User: The target is a four helix bundle protein from the bacterial candidate phyla: MDNTAFKRQLISRAFTFARNVIKLVDDFPSKRAAWVIADQLLRSATSIGANIMEAQAASSRKDFINFLNHALKSANETKFWLALAKDIAPRKREEIEKLLKEVDELARILGSSVKSLKKT
The starting design is a 76-residue minibinder: SSFRRYLRRLARRFFRRFSKMFAKRGVNVDFSKFSNLSFAEAFDAFVDEAEKHGLDLFDEDVQSEFFSILEDIIQN

Co-folded model of the target and the binder:
């Protein structure tokens, strides 16, 4: 897979992930705790893609790595909020588990990329 | 409920911002007819209109603007 195809695939996954989180949140119960988790999930999930795109526009290798680290941080924050979402939206547990698997894969890709870039 | 109003407000902001994004690229979409859509439905409508008008959602410039707008809508 060439570099351009890899970037497009990563962006596509981040876009699809954000879409799926929005769909999940749209189905949350109308409770105060659900609102808090929804707000946090929307913020952290969309920040993954936002930081990936900032990395593409970075002017230095250091900034590029920093944006990828921010995307990784956002992915890990999303794991935390998804785990809490299982408690407030139990009817959506299966969908939440699928999202946890996807965000874990995104985190692994981002972490591996950062690690590889630091080797040089 | 206030949570549902919050989600509908996000959907309306989504349509307003992305309507401008389409207009910049010569695509005029009247999203006013979608005022009662959920946030998820608004997102799906955006994807459908982009495909209908041949806008490549995964073009780097499109994705950059998309995520910048989306983050701003959610965080502000």
């Amino acid at each position: 897979m060439d570099n351009t195809a890899f970037k497009r695939q990563l962006i596509s996954r981040a876009f699809t992930f954000a879409r799926n989180v929005i769909k999940l949140v749209d189905d949350f119960p109308s409770k105060r705790a659900a609102w808090v988790i929804a707000d946090q999930l929307l913020r952290s999930a969309t920040s993954i893609g936002a930081n990936i795109m900032e990395a593409q526009a970075a002017s230095s290798r250091k900034d590029f790595i920093n944006f990828l680290n921010h995307a990784l941080k956002s992915a890990n924050e999303t794991k935390f909020w998804l785990a809490l979402a299982k408690d407030i939206a139990p009817r959506k547990r299966e969908e939440i588990e699928k999202l946890l698997k996807e965000v874990d894969e995104l985190a692994r890709i981002l972490g591996s990329s950062v690690k590889s870039l630091k080797k040089t | 409920s206030s949570f549902r109003r919050y989600l509908r407000r996000l959907a309306r902001r989504f349509f307003r911002r992305f309507s401008k994004m389409f207009a910049k690229r010569g695509v005029n979409v009247d999203f006013s007819k979608f005022s009662n859509l959920s946030f998820a439905e608004a997102f799906d409508a955006f994807v459908d209109e982009a495909e209908k008008h041949g806008l490549d959602l995964f073009d780097e410039d499109v994705q950059s603007e998309f995520f910048s707008i989306l983050e701003d809508i959610i965080q502000n």
Where do they meet?

Advisor: The site is mostly helical. The target offers a nonpolar surface including Ile11, Phe15, Ile22, Trp35, Leu42 and Met53, alongside charged residues such as Arg19, Asp26 and Asp39. All structures and binding changes here are computed, not measured. Each candidate is compared with the template, meaning the best design so far.

User: Would the Y6K, D44G, F66Y candidate be expected to bind less well than the starting template?

Advisor: Yes, far less well, and no reliable bound arrangement is predicted. In the template, binder Tyr6 in helix 1 rests on target Trp35 and hydrogen-bonds to Asp39. Binder Asp44 in helix 2 pairs with target Arg19, and binder Phe66 in helix 3 meets target Phe15. Losing a ring, losing a charge or adding a hydroxyl to a nonpolar contact could each be responsible.

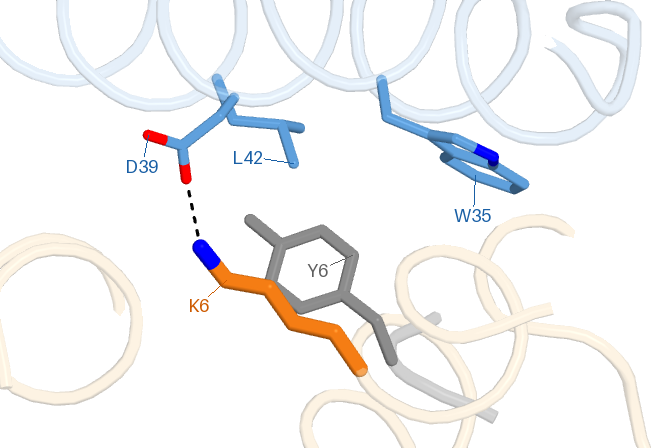
Y6K near target Trp35, Asp39 and Leu42, with the old side chain gray, the new one orange and target residues blue. Here and below, any dashes link polar atoms that lie close in one sampled model; the discussion ignores those that don't recur across predictions.

User: Good or bad for predicted binding: F39R with F58L?

Advisor: Very bad, and the candidate cannot be placed with confidence. Binder Phe39 in helix 2 normally lies against target Ile22 and Leu42, a greasy patch that probably suits arginine poorly. The binder's loop also gives up the Phe58 ring, which covers target Ser12 and Phe15.

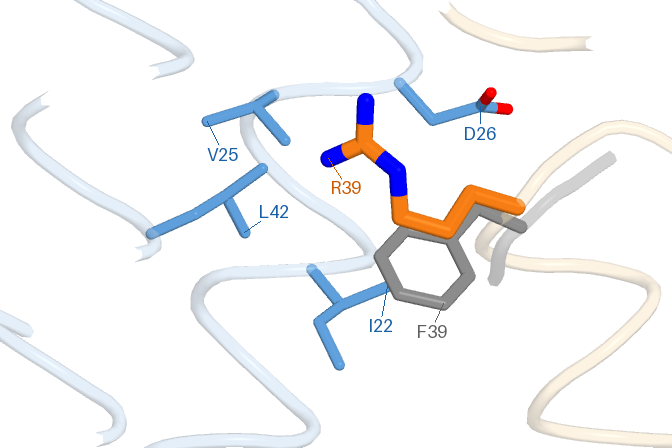
F39R beside target Ile22, Val25, Asp26 and Leu42.

User: Predict the consequence of Y6F, Q63H and E71Q for target engagement.

Advisor: Probably much weaker engagement. Binder Phe6 stays on target Trp35 but lacks the hydroxyl that bonds to Asp39. In helix 3, binder His63 keeps target Ile11 and Met53, while binder Gln71 keeps target Ser47 and adds Thr46 and Ala50. The missing hydroxyl is a plausible cause, though it is not tested alone.

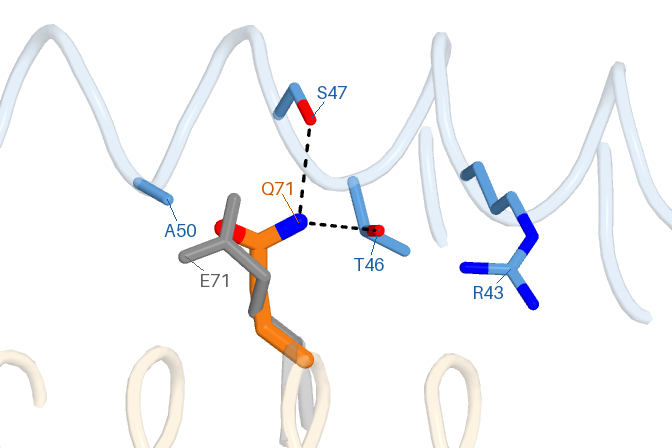
E71Q among target Arg43, Thr46, Ser47 and Ala50.

User: Is it true that F43M with L70Q would leave binding unaffected?

Advisor: No, predicted binding drops sharply. Binder Phe43 in helix 2 spans target Phe15, Arg19 and Ile22, whereas methionine only grazes Ile22. Binder Gln70 in helix 3 still meets target Thr46, but puts a polar amide where leucine sits. Looser packing and added polarity may both contribute.

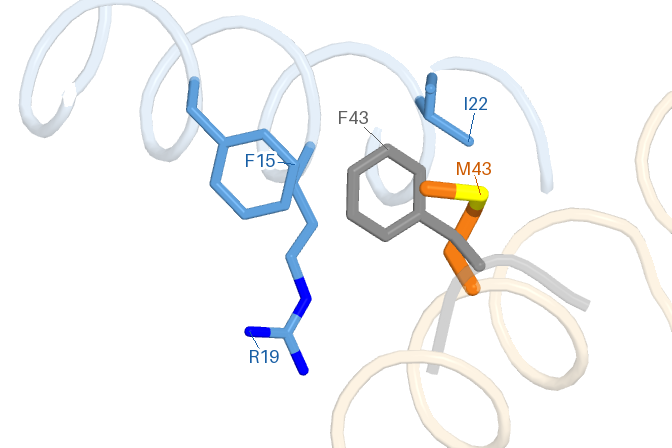
F43M facing target Phe15, Arg19 and Ile22.

User: Is the R4F, Y6M candidate a poorer binder than the template?

Advisor: Yes, it is predicted to be much poorer. In helix 1, binder Arg4 hydrogen-bonds to target Ser30 and the backbone of Asp26 and Phe28, which phenylalanine cannot do. Binder Met6 abandons tyrosine's hold on target Trp35 and Asp39. Neither new residue makes lasting contact, suggesting that this helix loses much of its anchoring.

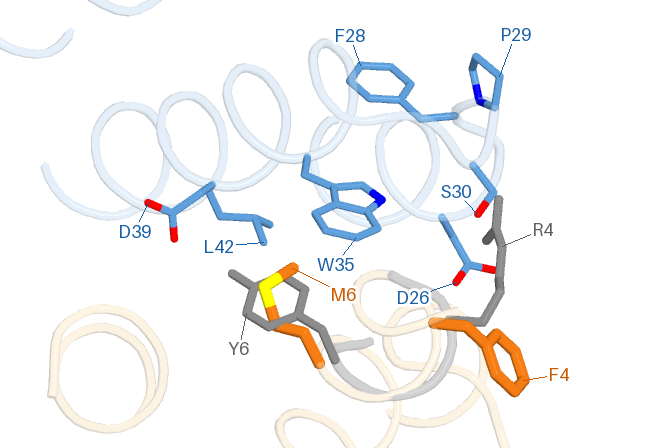
R4F and Y6M near target Asp26, Phe28, Ser30, Trp35 and Asp39.

User: Would the R4L, F43Q, F58E candidate bind less well than the template?

Advisor: Yes, far less well by prediction. Binder Leu4 forfeits arginine's hydrogen bonds. Binder Gln43 bonds to the backbone of target Arg19, and binder Glu58 to target Ser12, but neither covers target Phe15 as the old rings do. The new polar contacts apparently fail to repay those losses.

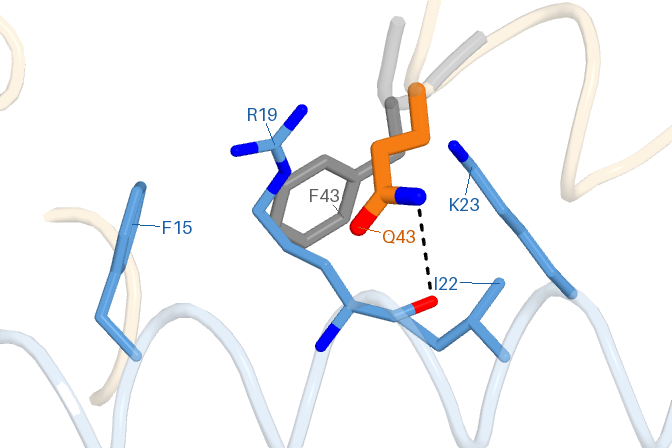
F43Q beside target Phe15, Arg19, Ile22 and Lys23.

User: Good or bad for predicted binding: F3L with Q63M?

Advisor: Good, and this becomes the template. Binder Leu3 in helix 1 keeps target Phe28 and Trp35 while releasing Pro29 and Ala38. Nearby, binder Tyr6 now leans on target Asp39 and Leu42, and binder Leu7 reaches target Val25. Binder Met63 adds target Phe15 to Ile11 and Met53, a nonpolar cluster that likely suits methionine better than glutamine. Either substitution could supply the gain.

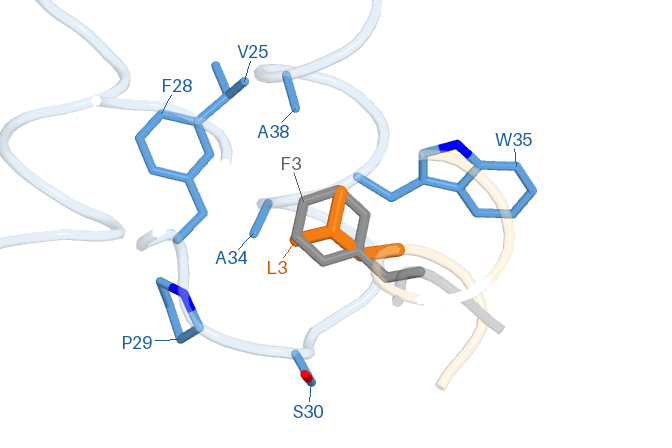
F3L near target Phe28, Pro29, Trp35 and Ala38.

User: What is the predicted consequence of S38D, F39I and F66W for engagement?

Advisor: Probably far weaker engagement. Binder Ser38, in a loop, hydrogen-bonds to target Asp26, while aspartate brings a like charge close and may repel it. Binder Ile39 retains target Ile22 but misses Leu42. Binder Trp66 still meets target Phe15, so the other two substitutions are the more visible suspects.

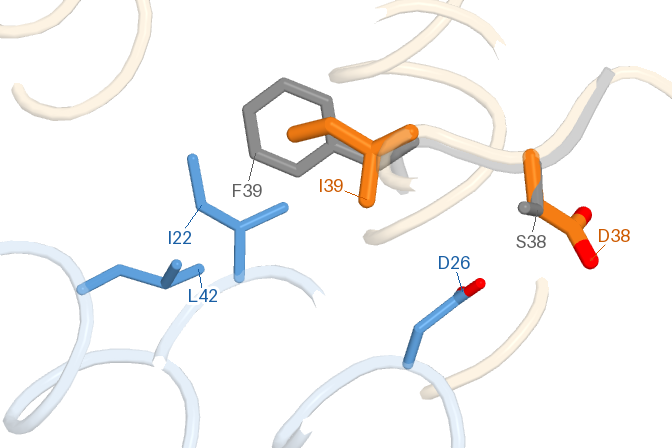
F39I and S38D beside target Ile22, Asp26 and Leu42.

User: Is it true that S2G with A40G would leave binding unaffected?

Advisor: Yes, predicted binding is essentially unaffected, and the template stays. Binder position 2 in helix 1 only brushes target Trp35 either way. Binder Ala40 in helix 2 nestles against target Ile22, Lys23 and Asp26. Glycine loses that packing, but the binder backbone at positions 39 and 40 now hydrogen-bonds to target Asp26, perhaps compensating.

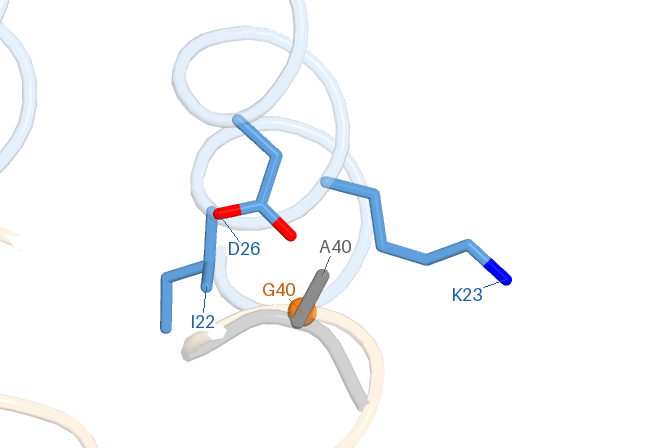
A40G next to target Ile22, Lys23 and Asp26.

User: Is the F43V, S64T, E71Q candidate a poorer binder than the template?

Advisor: No, it is predicted to be better, and it becomes the template. Binder Val43 keeps target Arg19 and Ile22 but leaves Phe15, which binder Phe46 and Leu57 now contact, possibly because valine makes room. Binder position 64 in helix 3 still only skims target Met53. Binder Gln71, whose amide can donate as well as accept hydrogen bonds, adds a bond to target Thr46 and contact with Ala50 while keeping Ser47. E71Q also appears in an earlier, much weaker candidate, so those contacts guarantee no predicted gain.

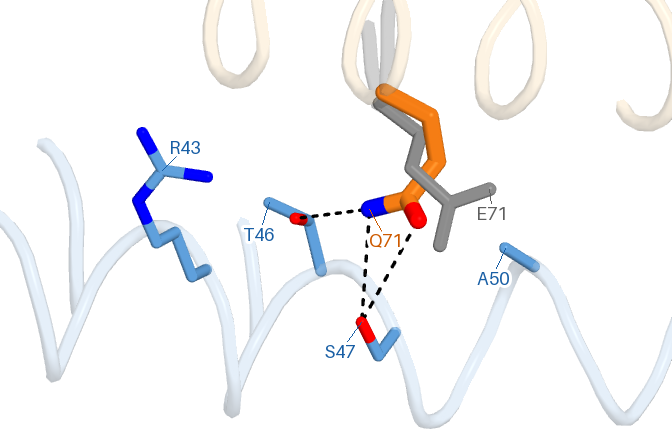
E71Q facing target Arg43, Thr46, Ser47 and Ala50.

User: Would the F14L, F39L, Q75Y candidate bind less well than the template?

Advisor: No, it is expected to bind about as well, so the template stays. Binder position 14 in helix 1 has no persistent target contact either way. Binder Leu39 reaches both target Ile22 and Leu42, suggesting that a ring is optional there. In helix 3, binder Gln75 hardly reaches target Arg43, whereas tyrosine lies against it and bonds to target Ser47. Small losses elsewhere may offset this.

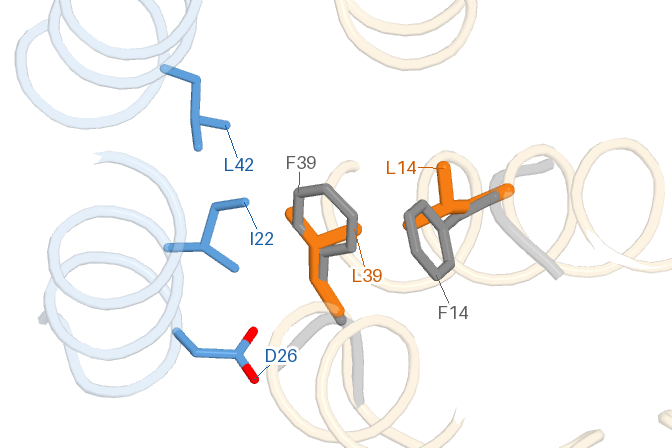
F39L and F14L with target Ile22, Asp26 and Leu42.

User: Good or bad for predicted binding: V43D, D44Y and M63F?

Advisor: Bad, by a wide margin. Binder Asp43 forms a salt bridge with target Arg19 but leaves Ile22. Binder Tyr44 trades salt bridges with target Arg19 and Lys23 for a hydrogen bond and packing with Lys23. Binder Phe63 keeps methionine's partners and adds target Ser12, while binder Phe46 and Val47 lose target Phe15. Disruption along helix 2 seems a likely cause.

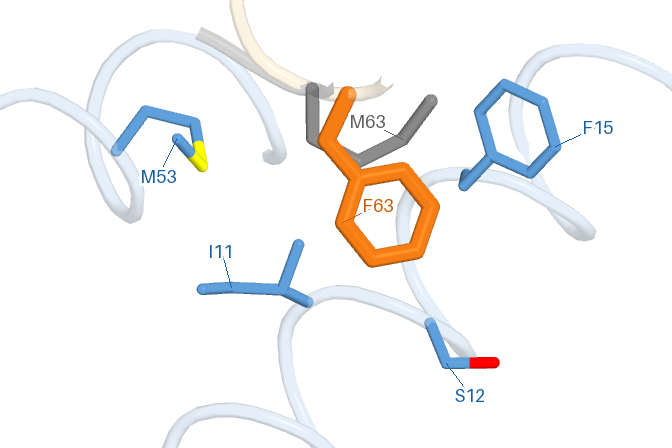
M63F among target Ile11, Ser12, Phe15 and Met53.

User: Predict what E41Q with Q75Y does to target engagement.

Advisor: Probably no change, and neither is carried forward. Binder position 41 in helix 2 makes no sustained contact in either form. Binder Tyr75 again engages target Arg43 and Ser47, while the backbone of binder Ile74 loses its bond to target Arg43. The extra tyrosine contacts again come with no clear benefit.

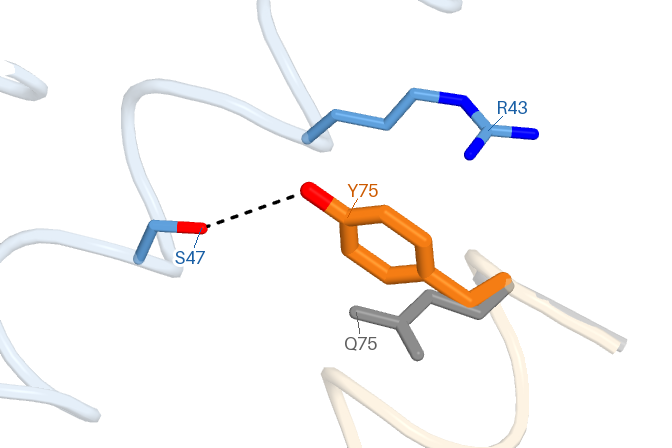
Q75Y beside target Arg43 and Ser47.

User: Is it true that L3K, D59T and F67R would leave binding unaffected?

Advisor: No, predicted binding falls steeply, and the candidate's placement is uncertain. In the template, binder Phe67 in helix 3 fits among target Ala14, Phe15, Ala18, Thr46, Gly49 and Ala50, where burying arginine would likely be costly. Binder Lys3 also puts a charge where leucine meets target Phe28 and Trp35. Binder Asp59, in a loop, has only a glancing contact with target Arg8 to lose.

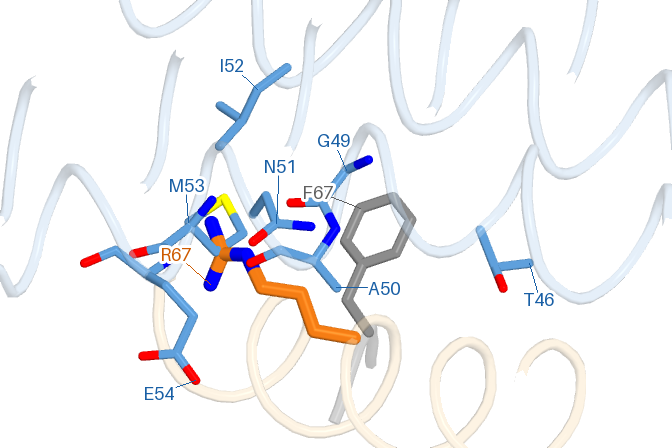
F67R laid onto the template's pose, near target Thr46, Gly49, Ala50 and Met53.

User: Is the L3F, L10E, E60D candidate a poorer binder than the template?

Advisor: Yes, much poorer in the prediction. Binder Phe3 keeps target Trp35 but swaps Phe28 for Ala38, and binder Tyr6 loses target Asp39. In helix 1, binder Glu10 drops leucine's faint contact with target Leu42. In helix 3, binder Glu60 forms a salt bridge with target Lys7, whereas the shorter aspartate merely brushes target Ile11 and Met53. All three may share the cost.

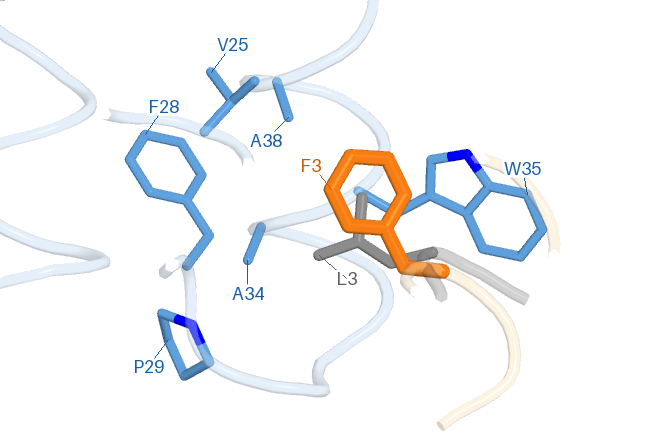
L3F near target Phe28, Trp35 and Ala38.

User: Would the L7K, V43Y, D44E candidate bind less well than the template?

Advisor: Yes, it is modelled as binding far less well. Binder Lys7 leaves target Val25 and bonds to the backbone of target Asp26, while binder Arg4 loses its backbone partners, perhaps through competition. Binder Tyr43 adds target Phe15, but binder Glu44 keeps only target Arg19 and loses Lys23. The added aromatic contact apparently does not compensate.

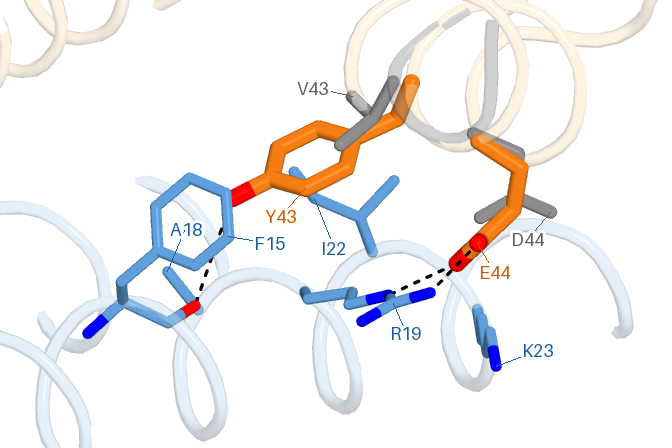
V43Y and D44E facing target Phe15, Arg19, Ile22 and Lys23.

User: Which design comes out best overall?

Advisor: The template carrying F3L, F43V, Q63M, S64T and E71Q is predicted to bind better than the start, with a confidently modelled interface. Its sequence is: SSLRRYLRRLARRFFRRFSKMFAKRGVNVDFSKFSNLSFAEAVDAFVDEAEKHGLDLFDEDVMTEFFSILQDIIQN

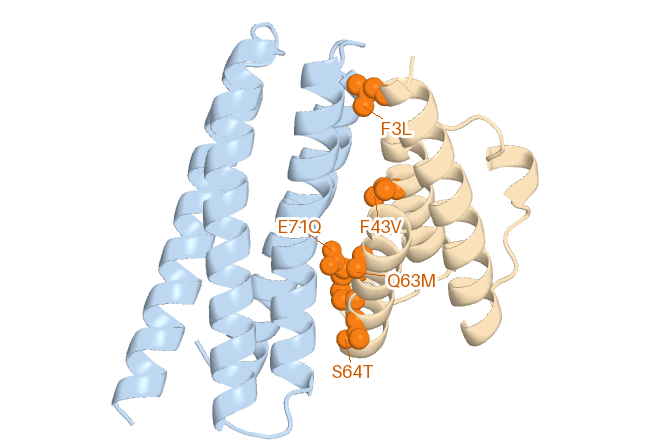
The whole final complex, with the target pale blue, the binder pale orange and side chains that differ from the start as orange spheres.

User: What does this target want from a binder?

Advisor: Because the substitutions come in groups, individual preferences are inferences. The predictions favor nonpolar cover around target Phe15, supplied by binder Phe46, Val47, Leu57, Phe58, Met63, Phe66 and Phe67. They also favor leucine at binder position 3, a compact valine at 43, and phenylalanine or leucine at 39 to span target Ile22 and Leu42.

Around that core, they favor matched polar partners: binder Arg4 for the target backbone at Asp26 and Phe28, binder Tyr6 for target Asp39, and binder Ser38 for target Asp26. Binder Asp44 pairs with target Arg19 and Lys23, binder Glu60 with target Lys7, and binder Gln71 with target Thr46 and Ser47.

They disfavor charges at the binder's nonpolar positions 3, 39, 43, 58 and 67, an acid beside target Asp26, and substitutions that give up the hydrogen bonds of binder Arg4 or Tyr6.